# A nanobody against a xylose isomerase-like TIM barrel

A lone tryptophan sits in a loop of this binding site, among helices rich in acidic side chains. The target is a xylose isomerase-like TIM barrel domain-containing protein from Pseudomonadota, and the binder is a nanobody.

Target sequence, possibly a single domain: MGHLQRVVDVTRRLEGWFERSTRPLVVVSVGGFTQNALIPETERDQRYEQVAAALSELDLSGVEVIPQTMPPFPWYFGGQRFMNLFIDPTEIASFCTRHGYRVCFDTSHSKLACNLHNWSFTEFVQIVGPHTAHLHLGDASGVDGEGLQILEGDIDWKMLSAALDDLAPSASFIPEIWQGHKNEGEGFWRGLELLENYF

Starting nanobody: QVQLAETGGGLVQPGGARTLSCAASESTLIPVIMGWYRQAPGKPRELVAEITVTGRTKYGDSLKGRFTISRDNAANTVNLQMNNLAPEDTALYYCNAEYLLPRKADDYWGQGTQVTVSS

Predicted structure:
């Protein structure tokens, strides 16, 4: 939490450069990694309460902290780790409603979660969309095809853009493409070009 | 706004079975939780069963095993299968749908459907 408070403090100092009706957003990854197995549902409930308590201890005046939706299998350190929090759309919506948070909706992460659990991505969007302040836009395939270029995965971009126009019309977004920074940002700029047909 | 249409109530003999059904009217939103509550005369309303959009269920005490909740998300419909009904199950059964919105949980309730277990 110390690092997060420092990011919040820096972001607040930049507030004067934005419209006064718009708070700067700080995206956070509020983990819950386990090595060998997912934790039980009741333990996840306790962990969400611990996250809310930790976030409430921050001085958030002038900024908005938004948890990011997470992939089910983060491939840090050789894979086979499990992300436990901010995966299930029901749990995400419950956290947001109970504790007054919005989220960063990472489309790639959440598509992987839907593929793994055989959840409808359309239903995921319907549930999480109203809580969305910001999007990380990337495509996905299977359970580990994370951060794919727009249209190179399995996301229905027409459905997604139409739903978000209704559910989160004020949300900001940025492409988040695996290795998109390479070749002077080629992947990032290509992603923006493709997204212009939808957003 | 959201309207809940309940069906399946009526008179049933002890030991009998009933399926209650409830459909939420169309919306761009989806109810995160749907469920059934009941209220017998002179008693407070109590949870019978609820189910989330991802299939997670919760049952009222002592009802698990006789009652089964299921859900069709595409139709925004929730069903309650009640088996081995007894006179103490006589109650007005209410459908509930909960939408989890920013900073606000919106609950919608049906008008109730009566289940009466005759002696």
């Amino acid at each position: 939490m110390g690092h997060l408070q420092r990011v919040v403090d820096v972001t607040r100092r930049l507030e004067g450069w934005f419209e006064r009706s718009t708070r700067p957003l700080v995206v956070v990854s509020v983990g819950g990694f386990t090595q060998n197995a997912l934790i039980p549902e009741t333990e996840r409930d306790q962990r969400y309460e611990q996250v809310a308590a930790a976030l409430s201890e921050l001085d958030l005046s002038g900024v908005e902290v938004i948890p990011q939706t997470m992939p089910p299998f983060p491939w840090y350190f050789g894979g086979q780790r499990f992300m436990n929090l901010f995966i299930d759309p029901t749990e995400i919506a419950s956290f947001c409603t109970r504790h007054g948070y919005r989220v960063c909706f990472d489309t790639s992460h959440s598509k992987l979660a839907c593929n793994l659990h055989n959840w409808s991505f359309t239903e995921f969007v319907q549930i999480v969309g109203p809580h969305t302040a910001h999007l990380h836009l990337g495509d996905a395939s299977g359970v580990d095809g994370e951060g794919l270029q727009i249209l190179e995965g399995d996301i229905d971009w027409k459905m997604l853009s139409a739903a978000l126009d209704d559910l989160a019309p004020s949300a900001s977004f940025i492409p988040e493409i695996w290795q998109g920074h390479k070749n002077e940002g080629e992947g990032f700029w290509r992603g923006l070009e493709l997204l212009e047909n939808y957003f | 706004q959201v309207q809940l249409a309940e069906t399946g109530g009526g008179l049933v003999q002890p030991g009998g079975a009933r399926t209650l059904s409830c459909a939420a009217s169309e919306s761009t939103l989806i109810p995160v939780i749907m469920g059934w509550y009941r209220q017998a005369p002179g008693k407070p309303r109590e949870l019978v069963a609820e189910i989330t959009v991802t299939g997670r269920t919760k049952y009222g005490d002592s009802l698990k095993g006789r009652f089964t909740i299921s859900r069709d998300n595409a139709a925004n419909t929730v069903n309650l299968q009640m088996n081995n009904l007894a006179p103490e199950d006589t109650a007005l059964y209410y459908c509930n749908a909960e939408y989890l919105l920013p900073r606000k949980a919106d609950d919608y309730w049906g008008q109730g459907t009566q289940v009466t277990v005759s002696s």

Every structure and effect here is predicted, and none rests on a binding measurement. Numbering runs sequentially along each chain rather than following an antibody scheme. Swaps are always in the nanobody, and each candidate is built from and compared with the incumbent, the best design so far.

## Across the three binding loops

What happens with T54P in CDR2 and P102L in CDR3?

Result: Predicted affinity falls, and no reliable pose emerges. In the incumbent, T54 hydrogen-bonds to target D88 and rests against target P89 and W119, while P102 lies on target P130 and H131. Proline cannot donate that hydrogen bond, and leucine lacks proline's rigid ring, so either swap could be responsible.

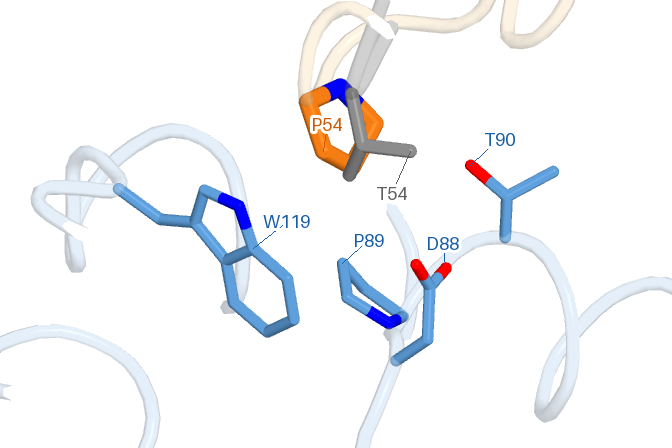
T54P beside target D88, P89, T90 and W119, with the old side chain gray, the new one orange and target residues blue. Each close-up shows one of several predicted models, with close polar atoms joined by dashes; only those that persist from model to model count as bonds in the text.

How do T54V and, in CDR3, L100I fare?

Result: A large predicted loss follows, with the binding position uncertain. Valine keeps threonine's shape but lacks the hydroxyl for target D88. L100 touches target A93, S94 and T97, and isoleucine's branch near the backbone may fit that helix poorly.

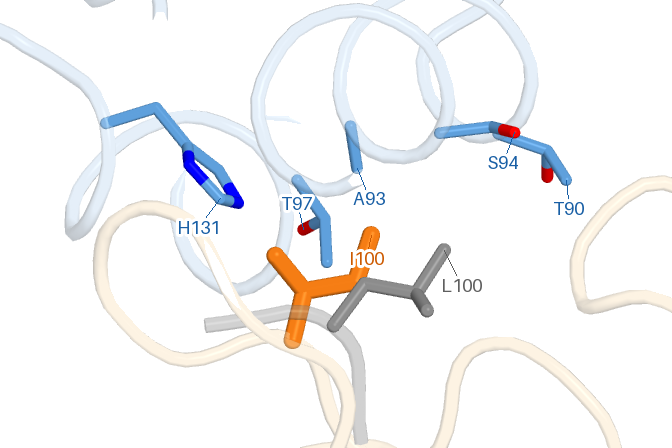
L100I overlaid on the incumbent's pose, near target A93, S94 and T97.

What about I30M in CDR1 with P102R?

Result: The pair is predicted to impair binding severely, and the model cannot place the nanobody reliably. I30 nestles against target E123, Q126 and I127, where floppier methionine may settle less well. Arginine meanwhile puts a long, charged chain where compact proline meets target P130.

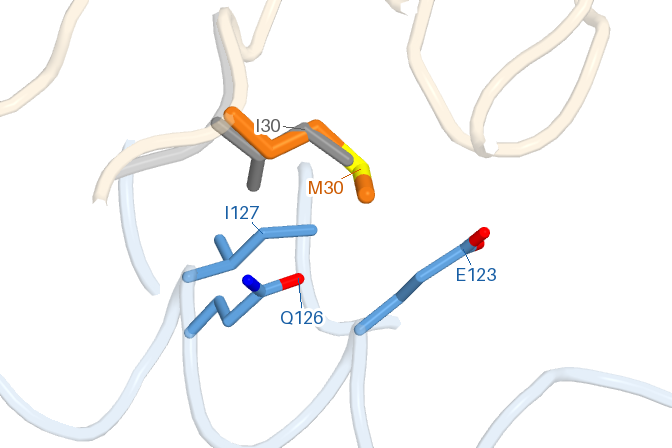
I30M superimposed on the incumbent's pose, with target E123, Q126 and I127.

What comes of L29F in CDR1 with L100A?

Result: Predicted affinity rises, and this candidate becomes the incumbent. L29 only grazes target Q126, P130 and L167, whereas F29 presses against the nonpolar P130 and L167. A100 gives up packing against target S94 and T97 but keeps A93, and its backbone now hydrogen-bonds to target T97 as well as H131. Elsewhere, nanobody R56 loses its packing against target E41 but keeps their salt bridge. The ring may fill spare room while alanine lets CDR3 sit closer, though neither swap is tested alone.

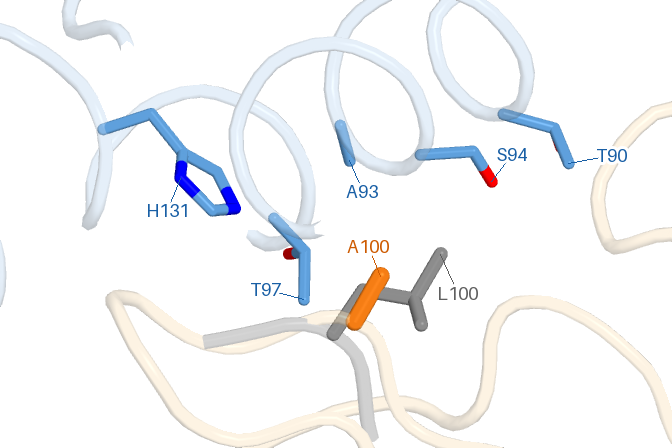
L100A beside target A93, S94, T97 and H131.

## The acidic patch and neighboring contacts

What do R56K in CDR2 and L101F in CDR3 do?

Result: They bring a predicted loss. R56 forms salt bridges with target E41, D88 and E91, despite the nearby positive charge of target R44. Lysine stays near R44 and keeps two of these partners but loses E41, and nanobody T54's hydrogen bond to D88 also disappears. F101 retains leucine's backbone hydrogen bond to target T97. Arginine's broad charged group probably spans the acids better.

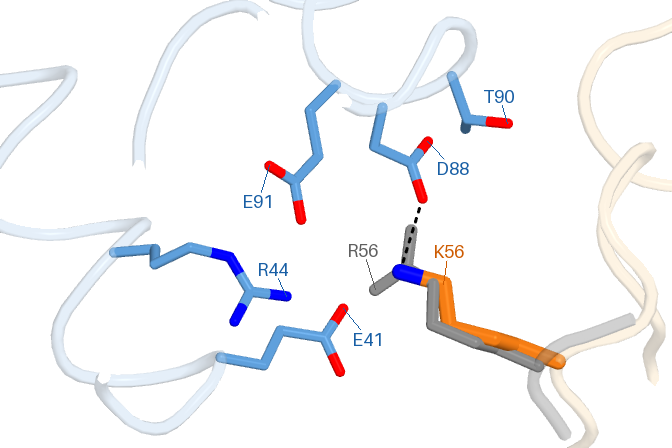
R56K among target E41, R44, D88 and E91.

How does R56M do alongside A100Q?

Result: Predicted affinity falls sharply, leaving no dependable pose. Methionine is long but uncharged, so it cannot form salt bridges with the target's acids. Glutamine adds polar bulk beside target A93, possibly crowding the backbone hydrogen bonds there.

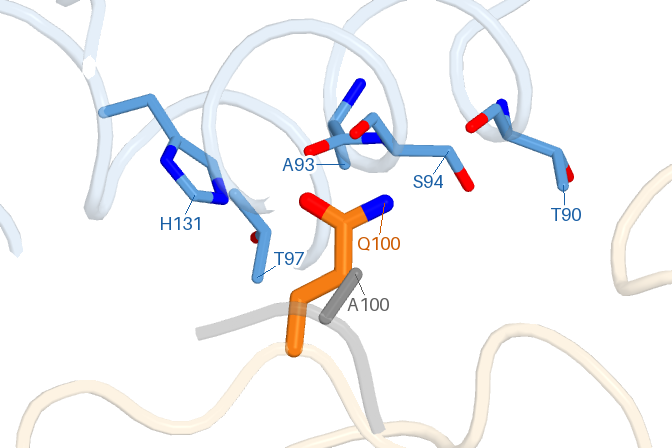
A100Q laid onto the incumbent's pose, near target A93, T97 and H131.

What follows from R56Y and L101W?

Result: The predicted loss is large, and the docking is uncertain. Tyrosine could donate a hydrogen bond but has no positive charge for the acidic patch. L101 binds target T97 through its backbone, so tryptophan's bulk offers no obvious benefit.

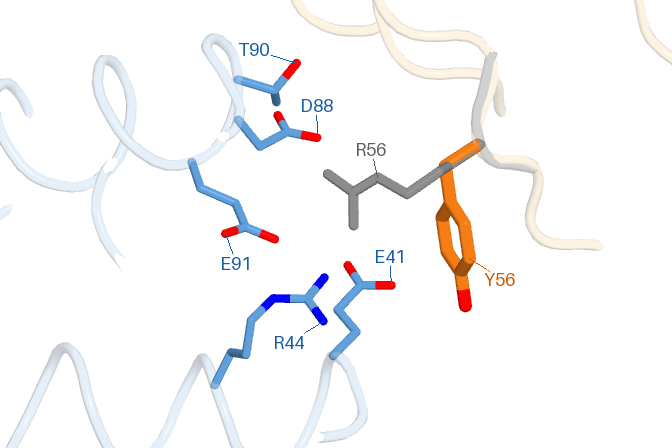
R56Y overlaid on the incumbent's pose, with target E41, R44, D88 and E91.

What is the effect of T28L in CDR1 with A100V?

Result: These swaps are predicted to impair binding greatly, and no trustworthy pose appears. T28 now only brushes target D166, an acid with little to offer leucine. Valine, like isoleucine earlier, branches next to the backbone and may crowd the helix at target A93.

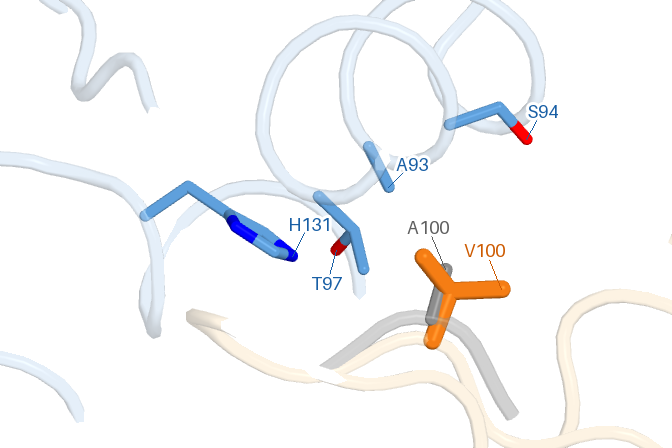
A100V beside target A93, S94, T97 and H131.

How does I30D combine with R56K?

Result: Predicted affinity falls steeply, with no settled binding position. Aspartate replaces a nonpolar contact on target I127 and brings negative charge toward target E123. The earlier R56K candidate kept its pose, which casts suspicion on I30D without isolating it.

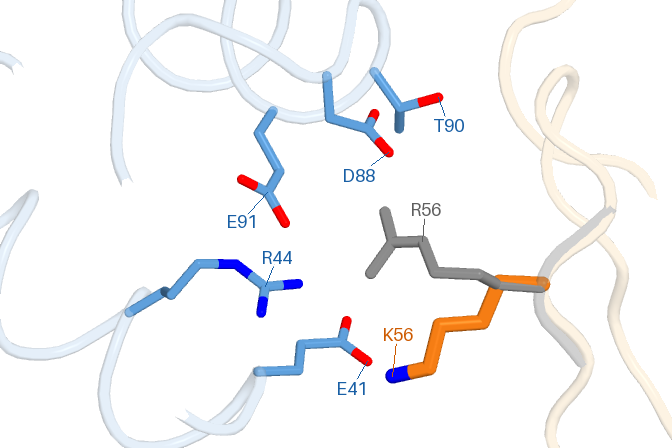
R56K superimposed on the incumbent's pose, among target E41, R44, D88 and E91.

## The flanks of CDR1 and CDR3

What happens when T28S accompanies L101F?

Result: The outcome is a predicted loss. S28 gains a hydrogen bond to target D166, which threonine scarcely touches, and F101 keeps the backbone bond to target T97. These contacts do not explain the decline. Both L101F candidates lose ground, so the ring may carry a cost.

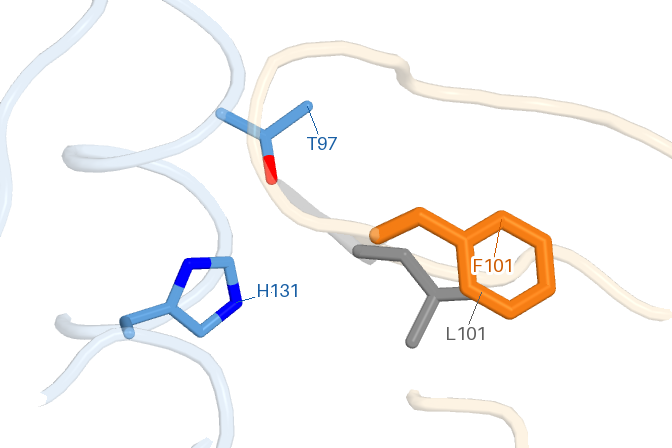
L101F near target T97 and H131.

What about K104G and D106E, both in CDR3?

Result: The pair is predicted to improve binding, and this candidate takes over as incumbent. Glycine, like lysine, just skims target T97, and neither acid at position 106 makes a lasting contact. The contacts leave the gain unexplained, though altered loop flexibility or charge might contribute.

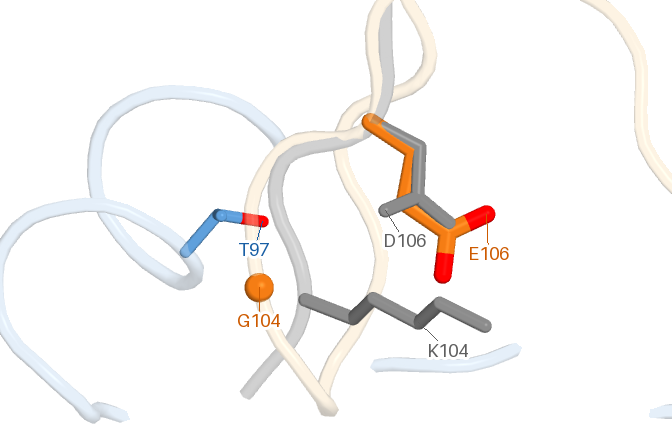
K104G and D106E, with target T97.

How do the neighboring swaps T28D and F29I fare?

Result: Predicted affinity falls. In this incumbent, T28 lightly touches target D166 and L167, and F29 rests on target P130, but neither replacement holds a steady contact. Aspartate may be repelled by D166, and isoleucine may lack the ring's reach.

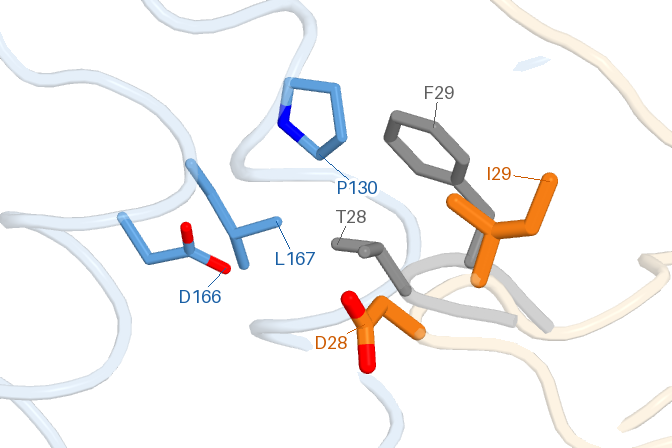
T28D and F29I near target P130, D166 and L167.

## Around target P130 and I127

What do T54D and P102S do together?

Result: They give a large predicted loss and no credible pose. Aspartate puts a negative charge where threonine hydrogen-bonds to target D88, making repulsion likely. Serine offers less nonpolar surface than proline to target P130 and H131.

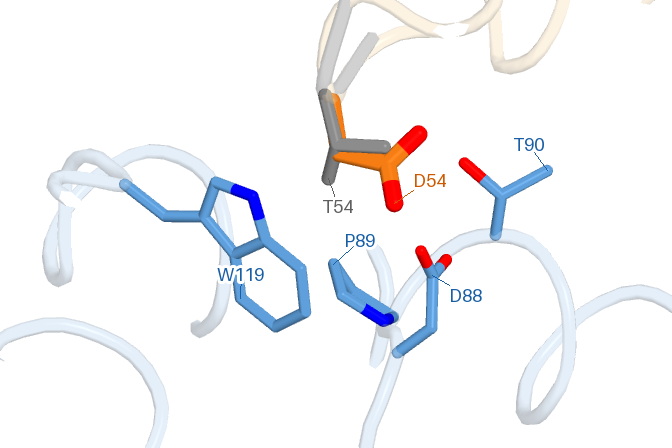
T54D laid onto the incumbent's pose, beside target D88, P89 and W119.

What comes of F29H with L101R?

Result: Predicted affinity falls a long way, and the nanobody's placement is unreliable. Histidine keeps a ring at position 29, but a smaller, more polar one that may suit target P130 less. Arginine adds charge at a position whose contact with target T97 needs only the backbone.

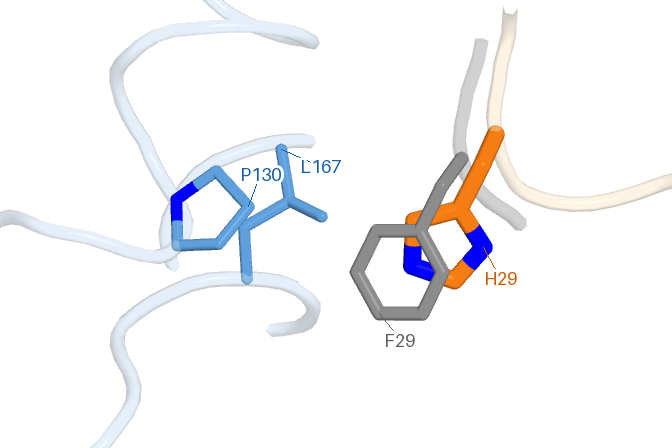
F29H overlaid on the incumbent's pose, near target P130 and L167.

How does P102R do with A105L, also in CDR3?

Result: The combination is predicted to impair binding heavily. The new arginine keeps proline's contacts with target P130 and H131, but also lies against the target's own R102, pairing like charges. L105 leans on target T97, which alanine hardly reaches, while nanobody I30 loses its packing against target E123. Charge repulsion plausibly outweighs the added contact.

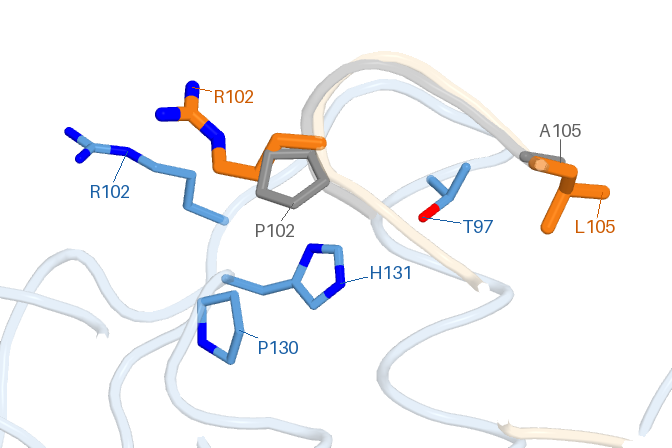
P102R and A105L, with target T97, R102, P130 and H131.

What happens with P102S and A105E?

Result: The predicted loss is large. Serine only grazes target T97, P130 and H131, giving up proline's close fit, although E105 gains packing against T97. Every candidate replacing P102 loses ground, suggesting that the ring's shape or rigidity matters, but each also carries a second swap.

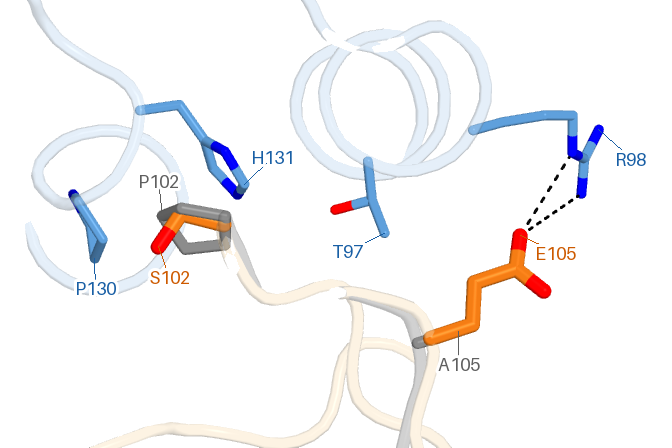
P102S and A105E near target T97, R98, P130 and H131.

What follows from V32P in CDR1 and V53R in CDR2?

Result: Predicted affinity falls sharply, and no convincing pose is found. Both valines lie against target I127, and V32 also touches target T90. Proline may distort CDR1, while arginine brings bulk and charge to a nonpolar contact.

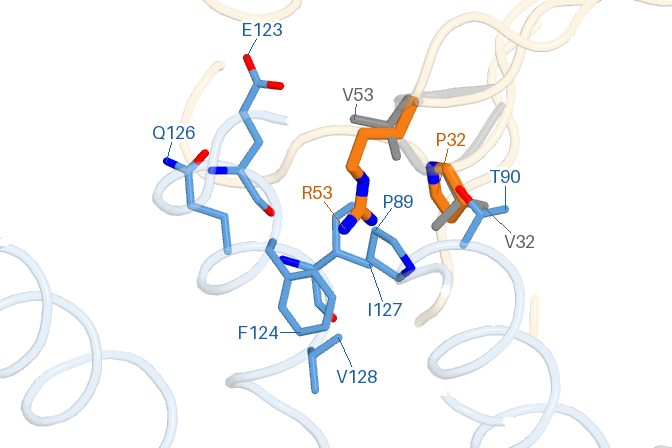
V32P and V53R superimposed on the incumbent's pose, around target T90, E123 and I127.

## The resulting interface

The best design overall carries L29F, L100A, K104G and D106E. It shows a large predicted gain over the start, with moderate confidence in the modelled interface.

Final nanobody: QVQLAETGGGLVQPGGARTLSCAASESTFIPVIMGWYRQAPGKPRELVAEITVTGRTKYGDSLKGRFTISRDNAANTVNLQMNNLAPEDTALYYCNAEYALPRGAEDYWGQGTQVTVSS

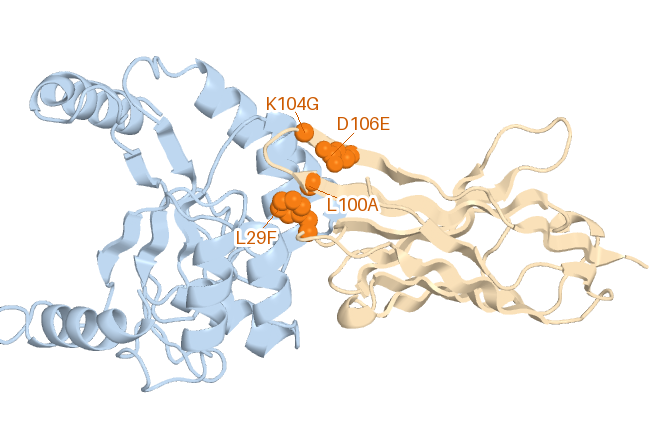
The whole final complex, with the target pale blue, the nanobody pale orange and side chains that differ from the start as orange spheres.

## What this target wants

Because the swaps come in pairs, preferences at single positions are inferences.

In CDR1 and CDR2, the predictions favor nonpolar I30, V32 and V53 around target I127, with F29 on target P130. They favor arginine at 56 for target E41, D88 and E91, and threonine at 54 to hydrogen-bond with D88 while touching the tryptophan, target W119. Nanobody T52 on target T90 and framework N73, hydrogen-bonded to target E123, add support but are never varied.

In CDR3, they favor a small alanine at 100 against target A93, leucine at 101 and proline at 102 on target P130 and H131. The backbone at 100 and 101 supplies hydrogen bonds to target H131 and T97. G104 and E106 are favored together, for reasons the contacts do not reveal.

The predictions weigh against acids at 28, 30 or 54, which sit near target acids, and against arginine at 102, beside target R102. They also disfavor neutral residues at 56, early-branching or long polar side chains at 100, larger ones at 101, and proline at 32 paired with arginine at 53.